# A nanobody on the helical face of a Dabb family protein

The surface this nanobody covers on its target, a bacterial Dabb family protein, is mostly helical. An alanine-rich helix provides a low, nonpolar floor, bordered by charged side chains and a second helix bearing a tryptophan. Every structure and binding effect described here is computed, not measured.

Target sequence: MFVHIFAFKWNDGATAAHIAAAKAAVVAFKDTCPGLVDVFIGENVSANSPGYTTSAAMLFTDRAAYDAYVVHPDHQALLGWLVPLIDPLEIDFEA

Starting nanobody: QVQLVETGGGLVQPGGSLRLSCAASGFTSDIDLIGWARQVPGKGLEWVSYIIPDGEAFYQDSVKGRFTISRDNAKSTVYLQMNSLKPEDTAVYYCATVSVDDETGRGSHSWGQGTQVTVSS

Backbone model:
Amino acid sequence: MFVHIFAFKWNDGATAAHIAAAKAAVVAFKDTCPGLVDVFIGENVSANSPGYTTSAAMLFTDRAAYDAYVVHPDHQALLGWLVPLIDPLEIDFEA
Amino acid sequence: QVQLVETGGGLVQPGGSLRLSCAASGFTSDIDLIGWARQVPGKGLEWVSYIIPDGEAFYQDSVKGRFTISRDNAKSTVYLQMNSLKPEDTAVYYCATVSVDDETGRGSHSWGQGTQVTVSS
């Protein structure tokens, strides 16, 4: 199992519509990315990660499934509009 | 639940155009993403284009400048105008919605039955 965890700080250009759409696009990867087992995305409620208001966990069968996700057209399309709106934190590990 | 019906597919020569329509019923204000995905022969399913709640549209790189998504809220219809079609655009095109339940974090998906687009000489 390869675990991909991320959280976002949202920049001033981001609207509620962008936040909702980003969560929906991440969930939609389950339909299009082979080897993506499950996705969890929501509001970060931790007091110990100030500013990272959206957080997610993506569970892949193996590292190869994650590597395929990285280059997947859906992921690249999301990054094209999402990256300017966020300051991301990523945590990746084998489980 | 949202129900989605696609029309407008067919056979077209390279360089041609098609306009896909997606008639939707049961729309709610909860839809976070609506658009088009395609199943490419021998490859996987991929999103082509979608509209977010504020009306902003996003596109996969391979279709930018050639495809245009639009929405007519009065008709509850989403369109995909496909210009300068290439053989690699051959796929089954699905209209789809995604929403995320803020309480559970779970996605809710609605998919149409698909419409075939074939780009061939």
């Amino acid at each position: 199992m390869f675990v991909h965890i991320f959280a976002f700080k949202w920049n001033d250009g981001a609207t509620a519509a962008h936040i909702a759409a980003a969560k929906a696009a991440v969930v939609a990867f389950k339909d299009t990315c082979p080897g993506l087992v499950d996705v969890f995305i929501g509001e970060n409620v931790s007091a110990n990660s100030p500013g990272y208001t959206t957080s997610a966990a993506m569970l892949f069968t193996d590292r190869a499934a994650y590597d395929a996700y990285v280059v997947h057209p859906d992921h690249q399309a999301l990054l094209g509009w999402l990256v300017p709106l966020i300051d991301p934190l990523e945590i990746d590990f084998e489980a | 639940q949202v129900q989605l019906v696609e029309t407008g597919g067919g056979l077209v020569q390279p360089g041609g155009s098609l306009r896909l329509s997606c008639a939707a019923s049961g729309f709610t204000s909860d839809i976070d993403l609506i658009g088009w995905a395609r199943q490419v022969p021998g490859k996987g399913l991929e999103w082509v284009s979608y509209i977010i709640p504020d009306g902003e549209a996003f596109y996969q790189d391979s279709v930018k400048g050639r495809f245009t998504i639009s929405r007519d809220n009065a008709k509850s219809t989403v369109y995909l105008q496909m210009n300068s079609l290439k053989p690699e655009d051959t796929a089954v095109y699905y209209c789809a919605t995604v929403s995320v339940d803020d309480e559970t974090g779970r996605g809710s998906h609605s998919w149409g039955q698909g419409t075939q687009v074939t780009v061939s000489s």

Residues are numbered sequentially along each chain, not by an antibody scheme. Each round mutates the reference, the best nanobody so far, and is compared with it.

## CDR1, CDR2 and the two helices

Round 1 combines Ser29Phe and Ile31Val, and this variant is predicted to be a stronger binder than the starting nanobody. Neither CDR1 position holds a lasting contact with the target before or after, so contacts do not explain the gain, and neither mutation can be credited alone. Both enter the reference.

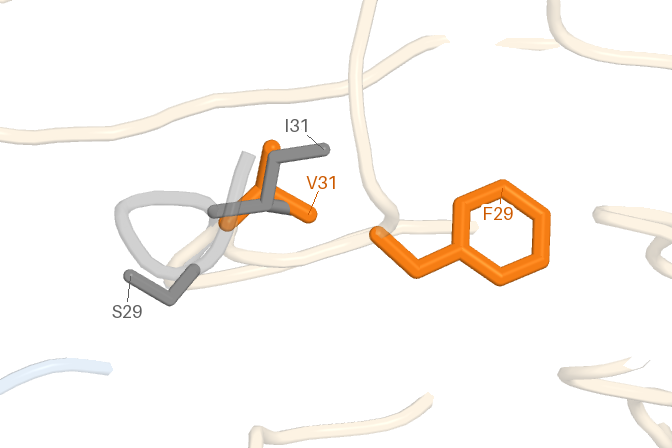
Ser29Phe and Ile31Val, with no target residue near enough to draw; close-ups show old side chains in gray, new ones in orange and target residues in blue. Here and below, any dashes link polar atoms that lie close in one sampled model; the text follows the consensus of the predictions, so the two can differ.

In round 2, predicted binding by the Tyr50Ile variant trails the reference by far. In CDR2, Tyr50 lies against the target's Trp81 and hydrogen-bonds to it. Isoleucine, with neither ring nor hydroxyl, finds no steady partner, and the nanobody's Pro53 also leaves target Ala17.

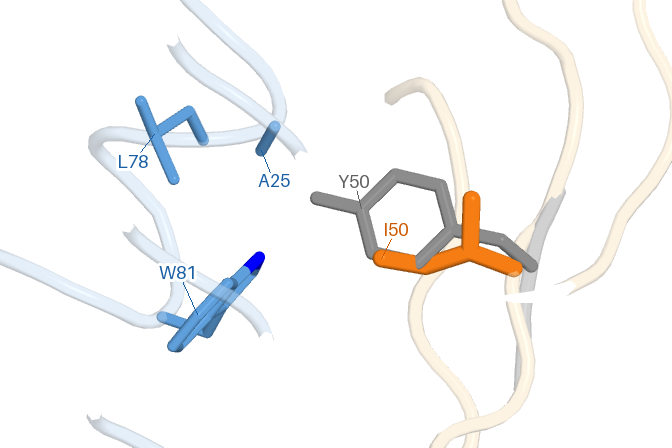
Tyr50Ile with target Ala25, Leu78 and Trp81.

Round 3 introduces Tyr50Lys, which computationally binds much less favorably than the reference. Lysine gives up Trp81 and merely grazes target Ala25. Contacts elsewhere are both gained and lost, but a flexible, charged chain apparently cannot replace the aromatic ring.

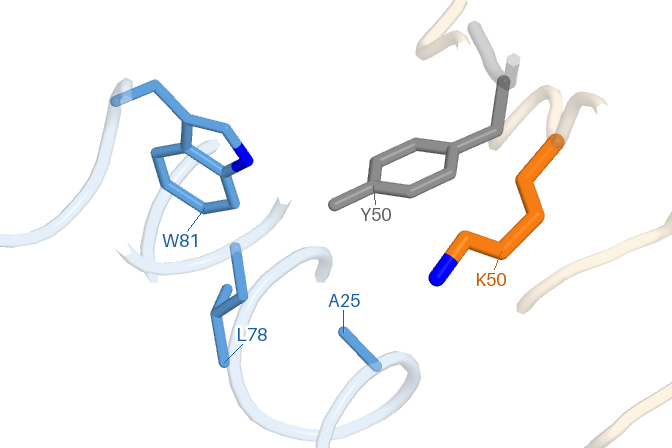
Tyr50Lys with target Ala25, Leu78 and Trp81.

With Leu33Tyr in round 4, predicted affinity falls sharply. Leu33 of CDR1 rests on the target's Ala21, Ala24 and Ala25, whereas the variant cannot be placed reliably on the target. Tyrosine is probably too bulky for so close an approach to the helix.

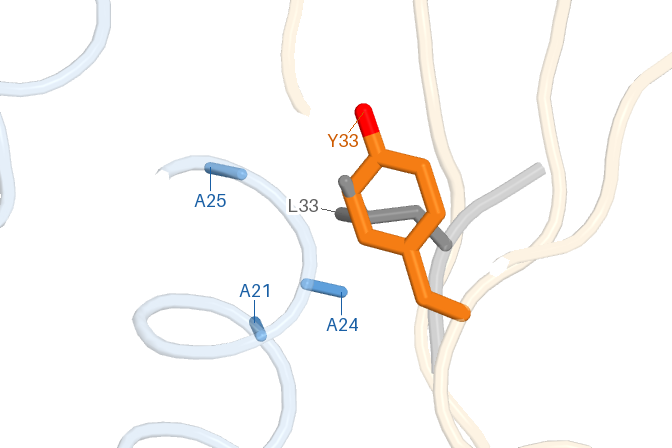
Leu33Tyr with target Ala21, Ala24 and Ala25.

Round 5 pairs Tyr50Ile with Val100Ile, giving a much weaker predicted binder than the reference. The nanobody shifts, and Ile50 meets target Ala20 and Ala21 instead of Trp81. In CDR3, Val100 covers target Lys23, Ala24 and Val27, while Ile100 touches Lys23 and Ile41. Tyr50Ile is costly by itself, so the effect of Val100Ile remains unclear.

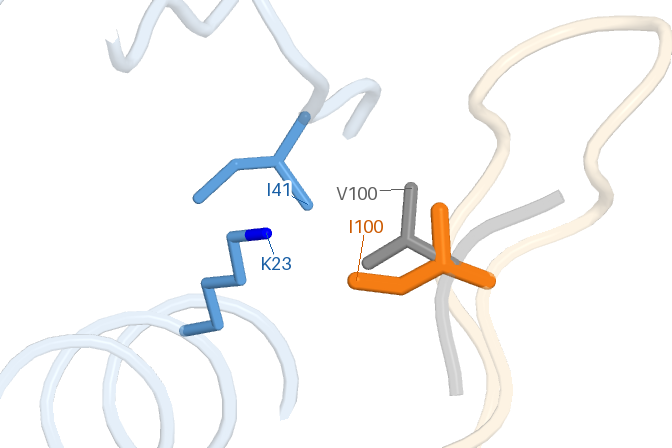
Val100Ile with target Lys23 and Ile41, the old nanobody laid onto the new pose.

## The two ends of the alanine-rich helix

In round 6, modelled binding by the Pro53Ala variant surpasses the reference. Pro53 of CDR2 sits against target Ala17, which alanine only brushes. Reduced contact does not explain the gain, though removing proline's ring may let the loop settle more comfortably. Ala53 is carried forward.

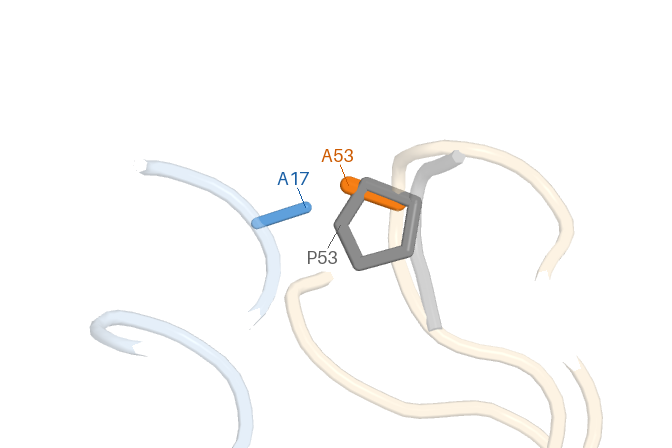
Pro53Ala with target Ala17.

Round 7 makes His109Ser, which computationally binds more favorably than the reference. This CDR3 histidine hydrogen-bonds to target Asp31 in the starting model, but in the reference only skims Val27, Ala28 and Asp31. Serine forms a hydrogen bond to Asp31, and the nanobody's Val98 gains contact with Ala28. A small donor seems to fit better here, and Ser109 joins the reference.

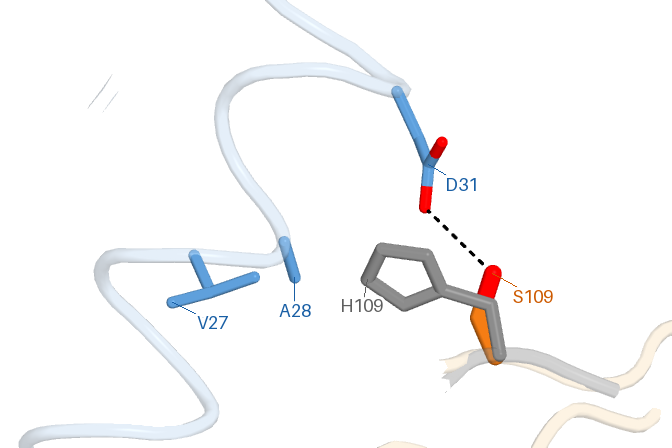
His109Ser with target Val27, Ala28 and Asp31.

## The loops along the helix floor

With Asp32Tyr and Ile52Pro together in round 8, predicted affinity drops steeply. In the reference, Asp32 of CDR1 touches target Ala20, and Ile52 of CDR2 spans Ala17, His18 and Ala21. The variant has no dependable binding position. Tyrosine's bulk or proline's backbone constraint could be responsible, and this round cannot separate them.

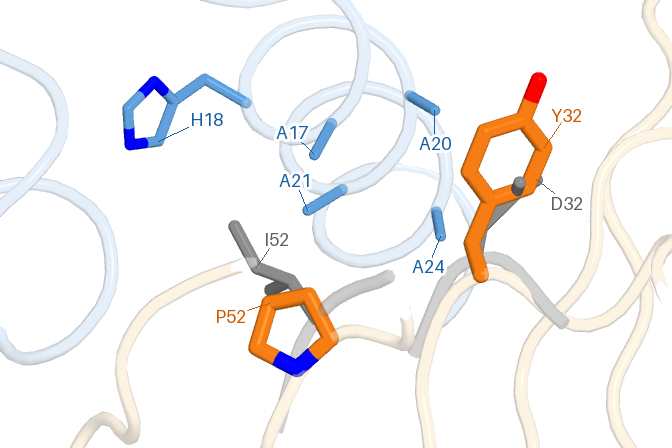
Ile52Pro and Asp32Tyr laid onto the earlier design's pose, with target Ala17, His18, Ala20, Ala21 and Ala24.

Round 9 joins Phe58Glu and Val100Glu, and the variant is expected to be a far weaker binder than the reference. Phe58 of CDR2 normally leans on target Trp81, and Val100 on Lys23, Ala24 and Val27. No convincing complex emerges. Burying carboxylates at these largely nonpolar contacts is probably costly, although each mutation's share is unknown.

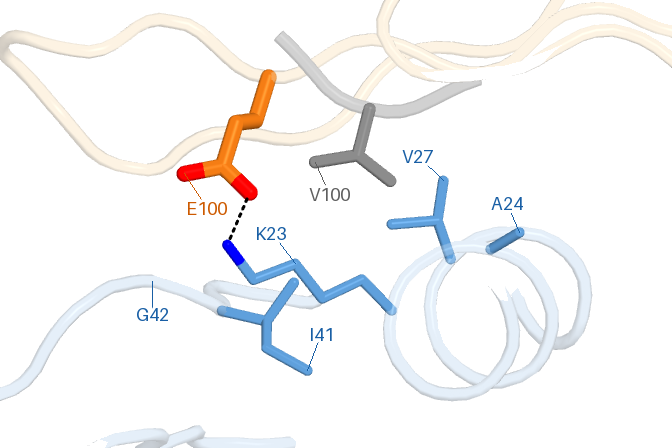
Val100Glu with target Lys23, Ala24, Val27, Ile41 and Gly42.

In round 10, computed binding by the Asp32Phe variant lags far behind the reference. Aspartate's contact with target Ala20 disappears, and phenylalanine establishes none of its own. The larger side chain may not fit beside the helix.

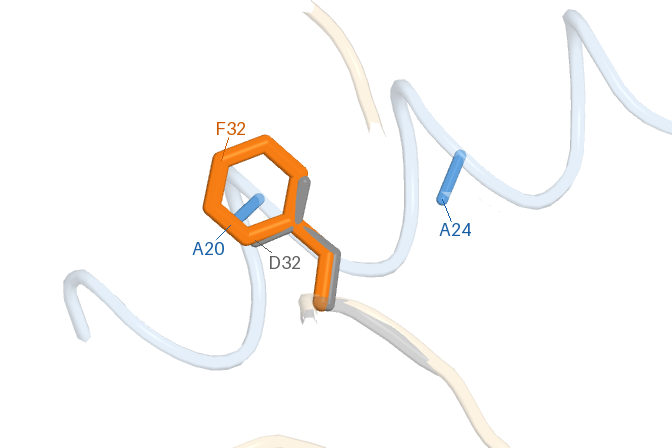
Asp32Phe with target Ala20 and Ala24.

Round 11 tests Asp32Met, which also binds much less favorably in the model. Methionine keeps target Ala20 and reaches Ala24 too, so the contacts do not account for the loss. All the replacements at this position are larger and uncharged, suggesting that aspartate's size or charge matters, perhaps for the shape of CDR1.

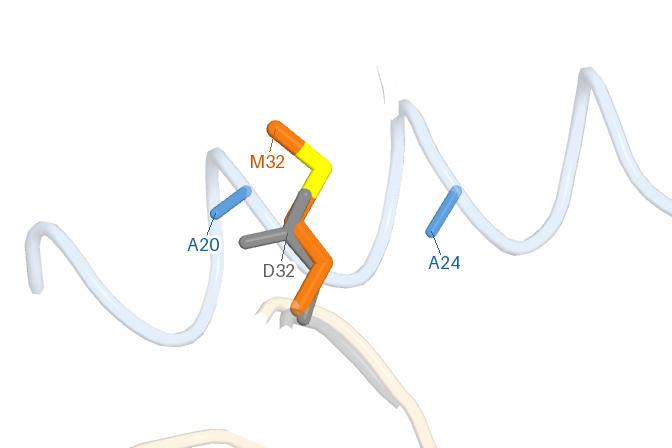
Asp32Met with target Ala20 and Ala24.

With Ile52Ser in round 12, predicted affinity falls a long way. Serine retains none of isoleucine's hold on target Ala17, His18 and Ala21, and the nanobody's Asp32 loses Ala20. A short, polar side chain seems unable to cover this patch.

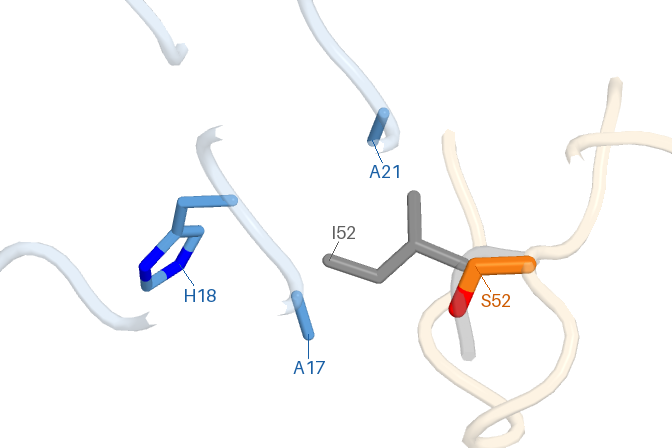
Ile52Ser with target Ala17, His18 and Ala21.

## The rim, from His18 to Ile41 and Trp81

The Glu56Leu variant of round 13 is predicted to be a much weaker binder than the reference. Glu56 of CDR2 hydrogen-bonds to target His18, which leucine's side chain cannot do. Despite new contacts elsewhere, the nanobody also loses its bond from Tyr50 to Trp81 and its contacts with Ala20 and Ala25. The glutamate may therefore help align the wider interface.

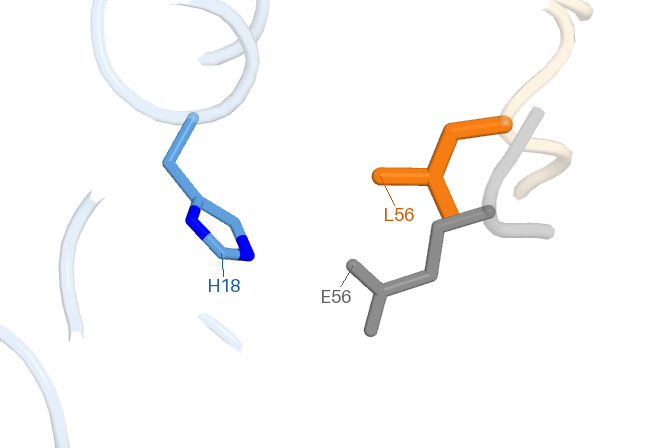
Glu56Leu with target His18.

In round 14, predicted binding by the Gly105Tyr variant falls far short of the reference. Gly105 of CDR3 scarcely reaches target Ile41. Tyrosine lies along Ile41, Gly42 and Glu43, forming a backbone-to-backbone hydrogen bond with Ile41 and another bond to the Glu43 backbone, while the nanobody's Leu33 loses Ala25. These mostly added contacts leave the outcome unexplained; the loop may need glycine's flexibility.

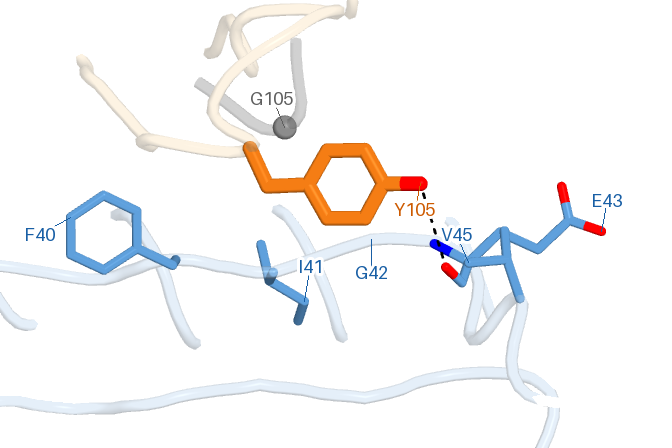
Gly105Tyr with target Phe40, Ile41, Gly42, Glu43 and Val45.

Round 15 makes Ile52Val, which computationally binds far less favorably than the reference. Valine, just one carbon smaller, keeps target Ala21 but misses Ala17 and His18, and the bond from Tyr50 to Trp81 is among the other losses. Together with the serine result, this suggests that the position needs isoleucine's reach as well as its nonpolar character.

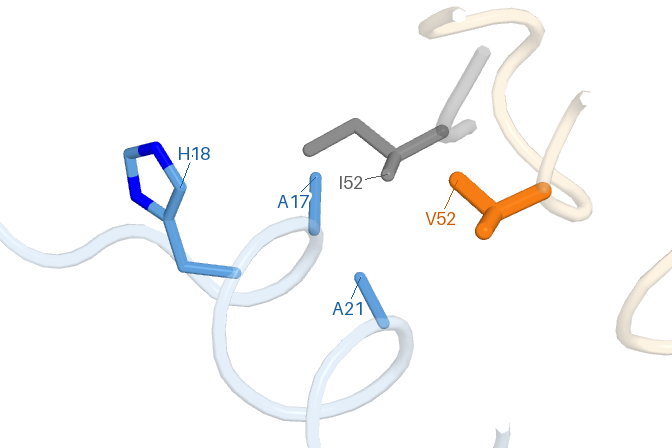
Ile52Val with target Ala17, His18 and Ala21.

With Tyr50Leu in round 16, predicted affinity drops markedly. Leucine loses target Trp81 and has no stable contact in its place. The nanobody's Trp47 and Gly105 gain contacts, while Asp32 and Ile52 lose some. Like isoleucine and lysine, leucine lacks the ring and hydroxyl that seem to suit Trp81.

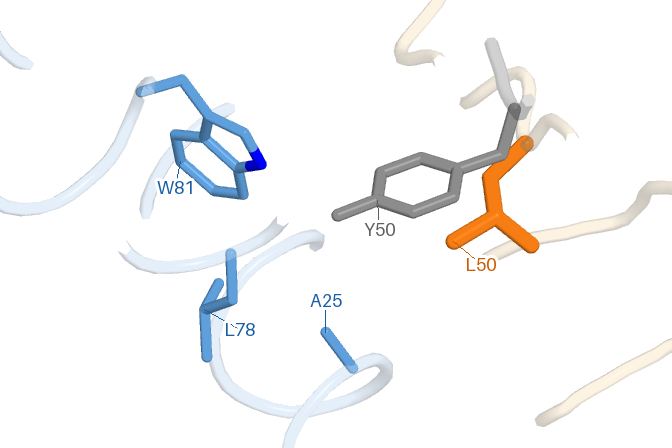
Tyr50Leu with target Ala25, Leu78 and Trp81.

## The whole interface

The best design is the reference from round 7, carrying Ser29Phe, Ile31Val, Pro53Ala and His109Ser. It is predicted to bind far better than the starting nanobody, with a confidently modelled interface.

Final nanobody: QVQLVETGGGLVQPGGSLRLSCAASGFTFDVDLIGWARQVPGKGLEWVSYIIADGEAFYQDSVKGRFTISRDNAKSTVYLQMNSLKPEDTAVYYCATVSVDDETGRGSSSWGQGTQVTVSS

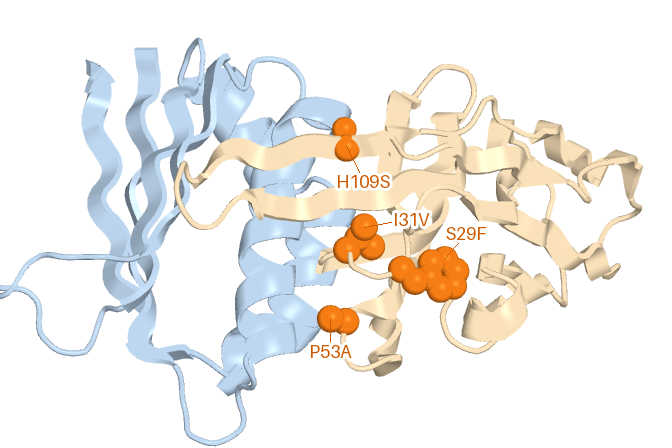
The final complex, with the target pale blue, the nanobody pale orange and side chains that differ from the start as orange spheres.

The predictions favor closely fitted nonpolar side chains over the target's alanine-rich helix: Leu33 on Ala24 and Ala25, and Ile52 across Ala17, His18 and Ala21. Around these, they favor Tyr50 against target Trp81, Glu56 bonded to His18, and a small donor, Ser109, facing Asp31. They also prefer the nanobody's Asp32, Ala53 and Gly105, for reasons the contacts leave open.

Other nanobody contacts persist without being tested singly. Phe58 meets target Trp81, Val98 and Val100 cover the helix, and Asp102 forms a salt bridge with Lys23. From the framework, Leu45, Trp47, Gln60 and Trp111 reach target Thr32, Asp74, Pro73 and Asp31, respectively.

The predictions argue against added bulk at nanobody positions 32, 33 and 105, a shorter side chain at 52, a nonaromatic one at 50, a nonpolar one at 56, and glutamates placed together at 58 and 100. On this surface, they favor preserving the central fit and its bordering hydrogen bonds over simply adding contacts.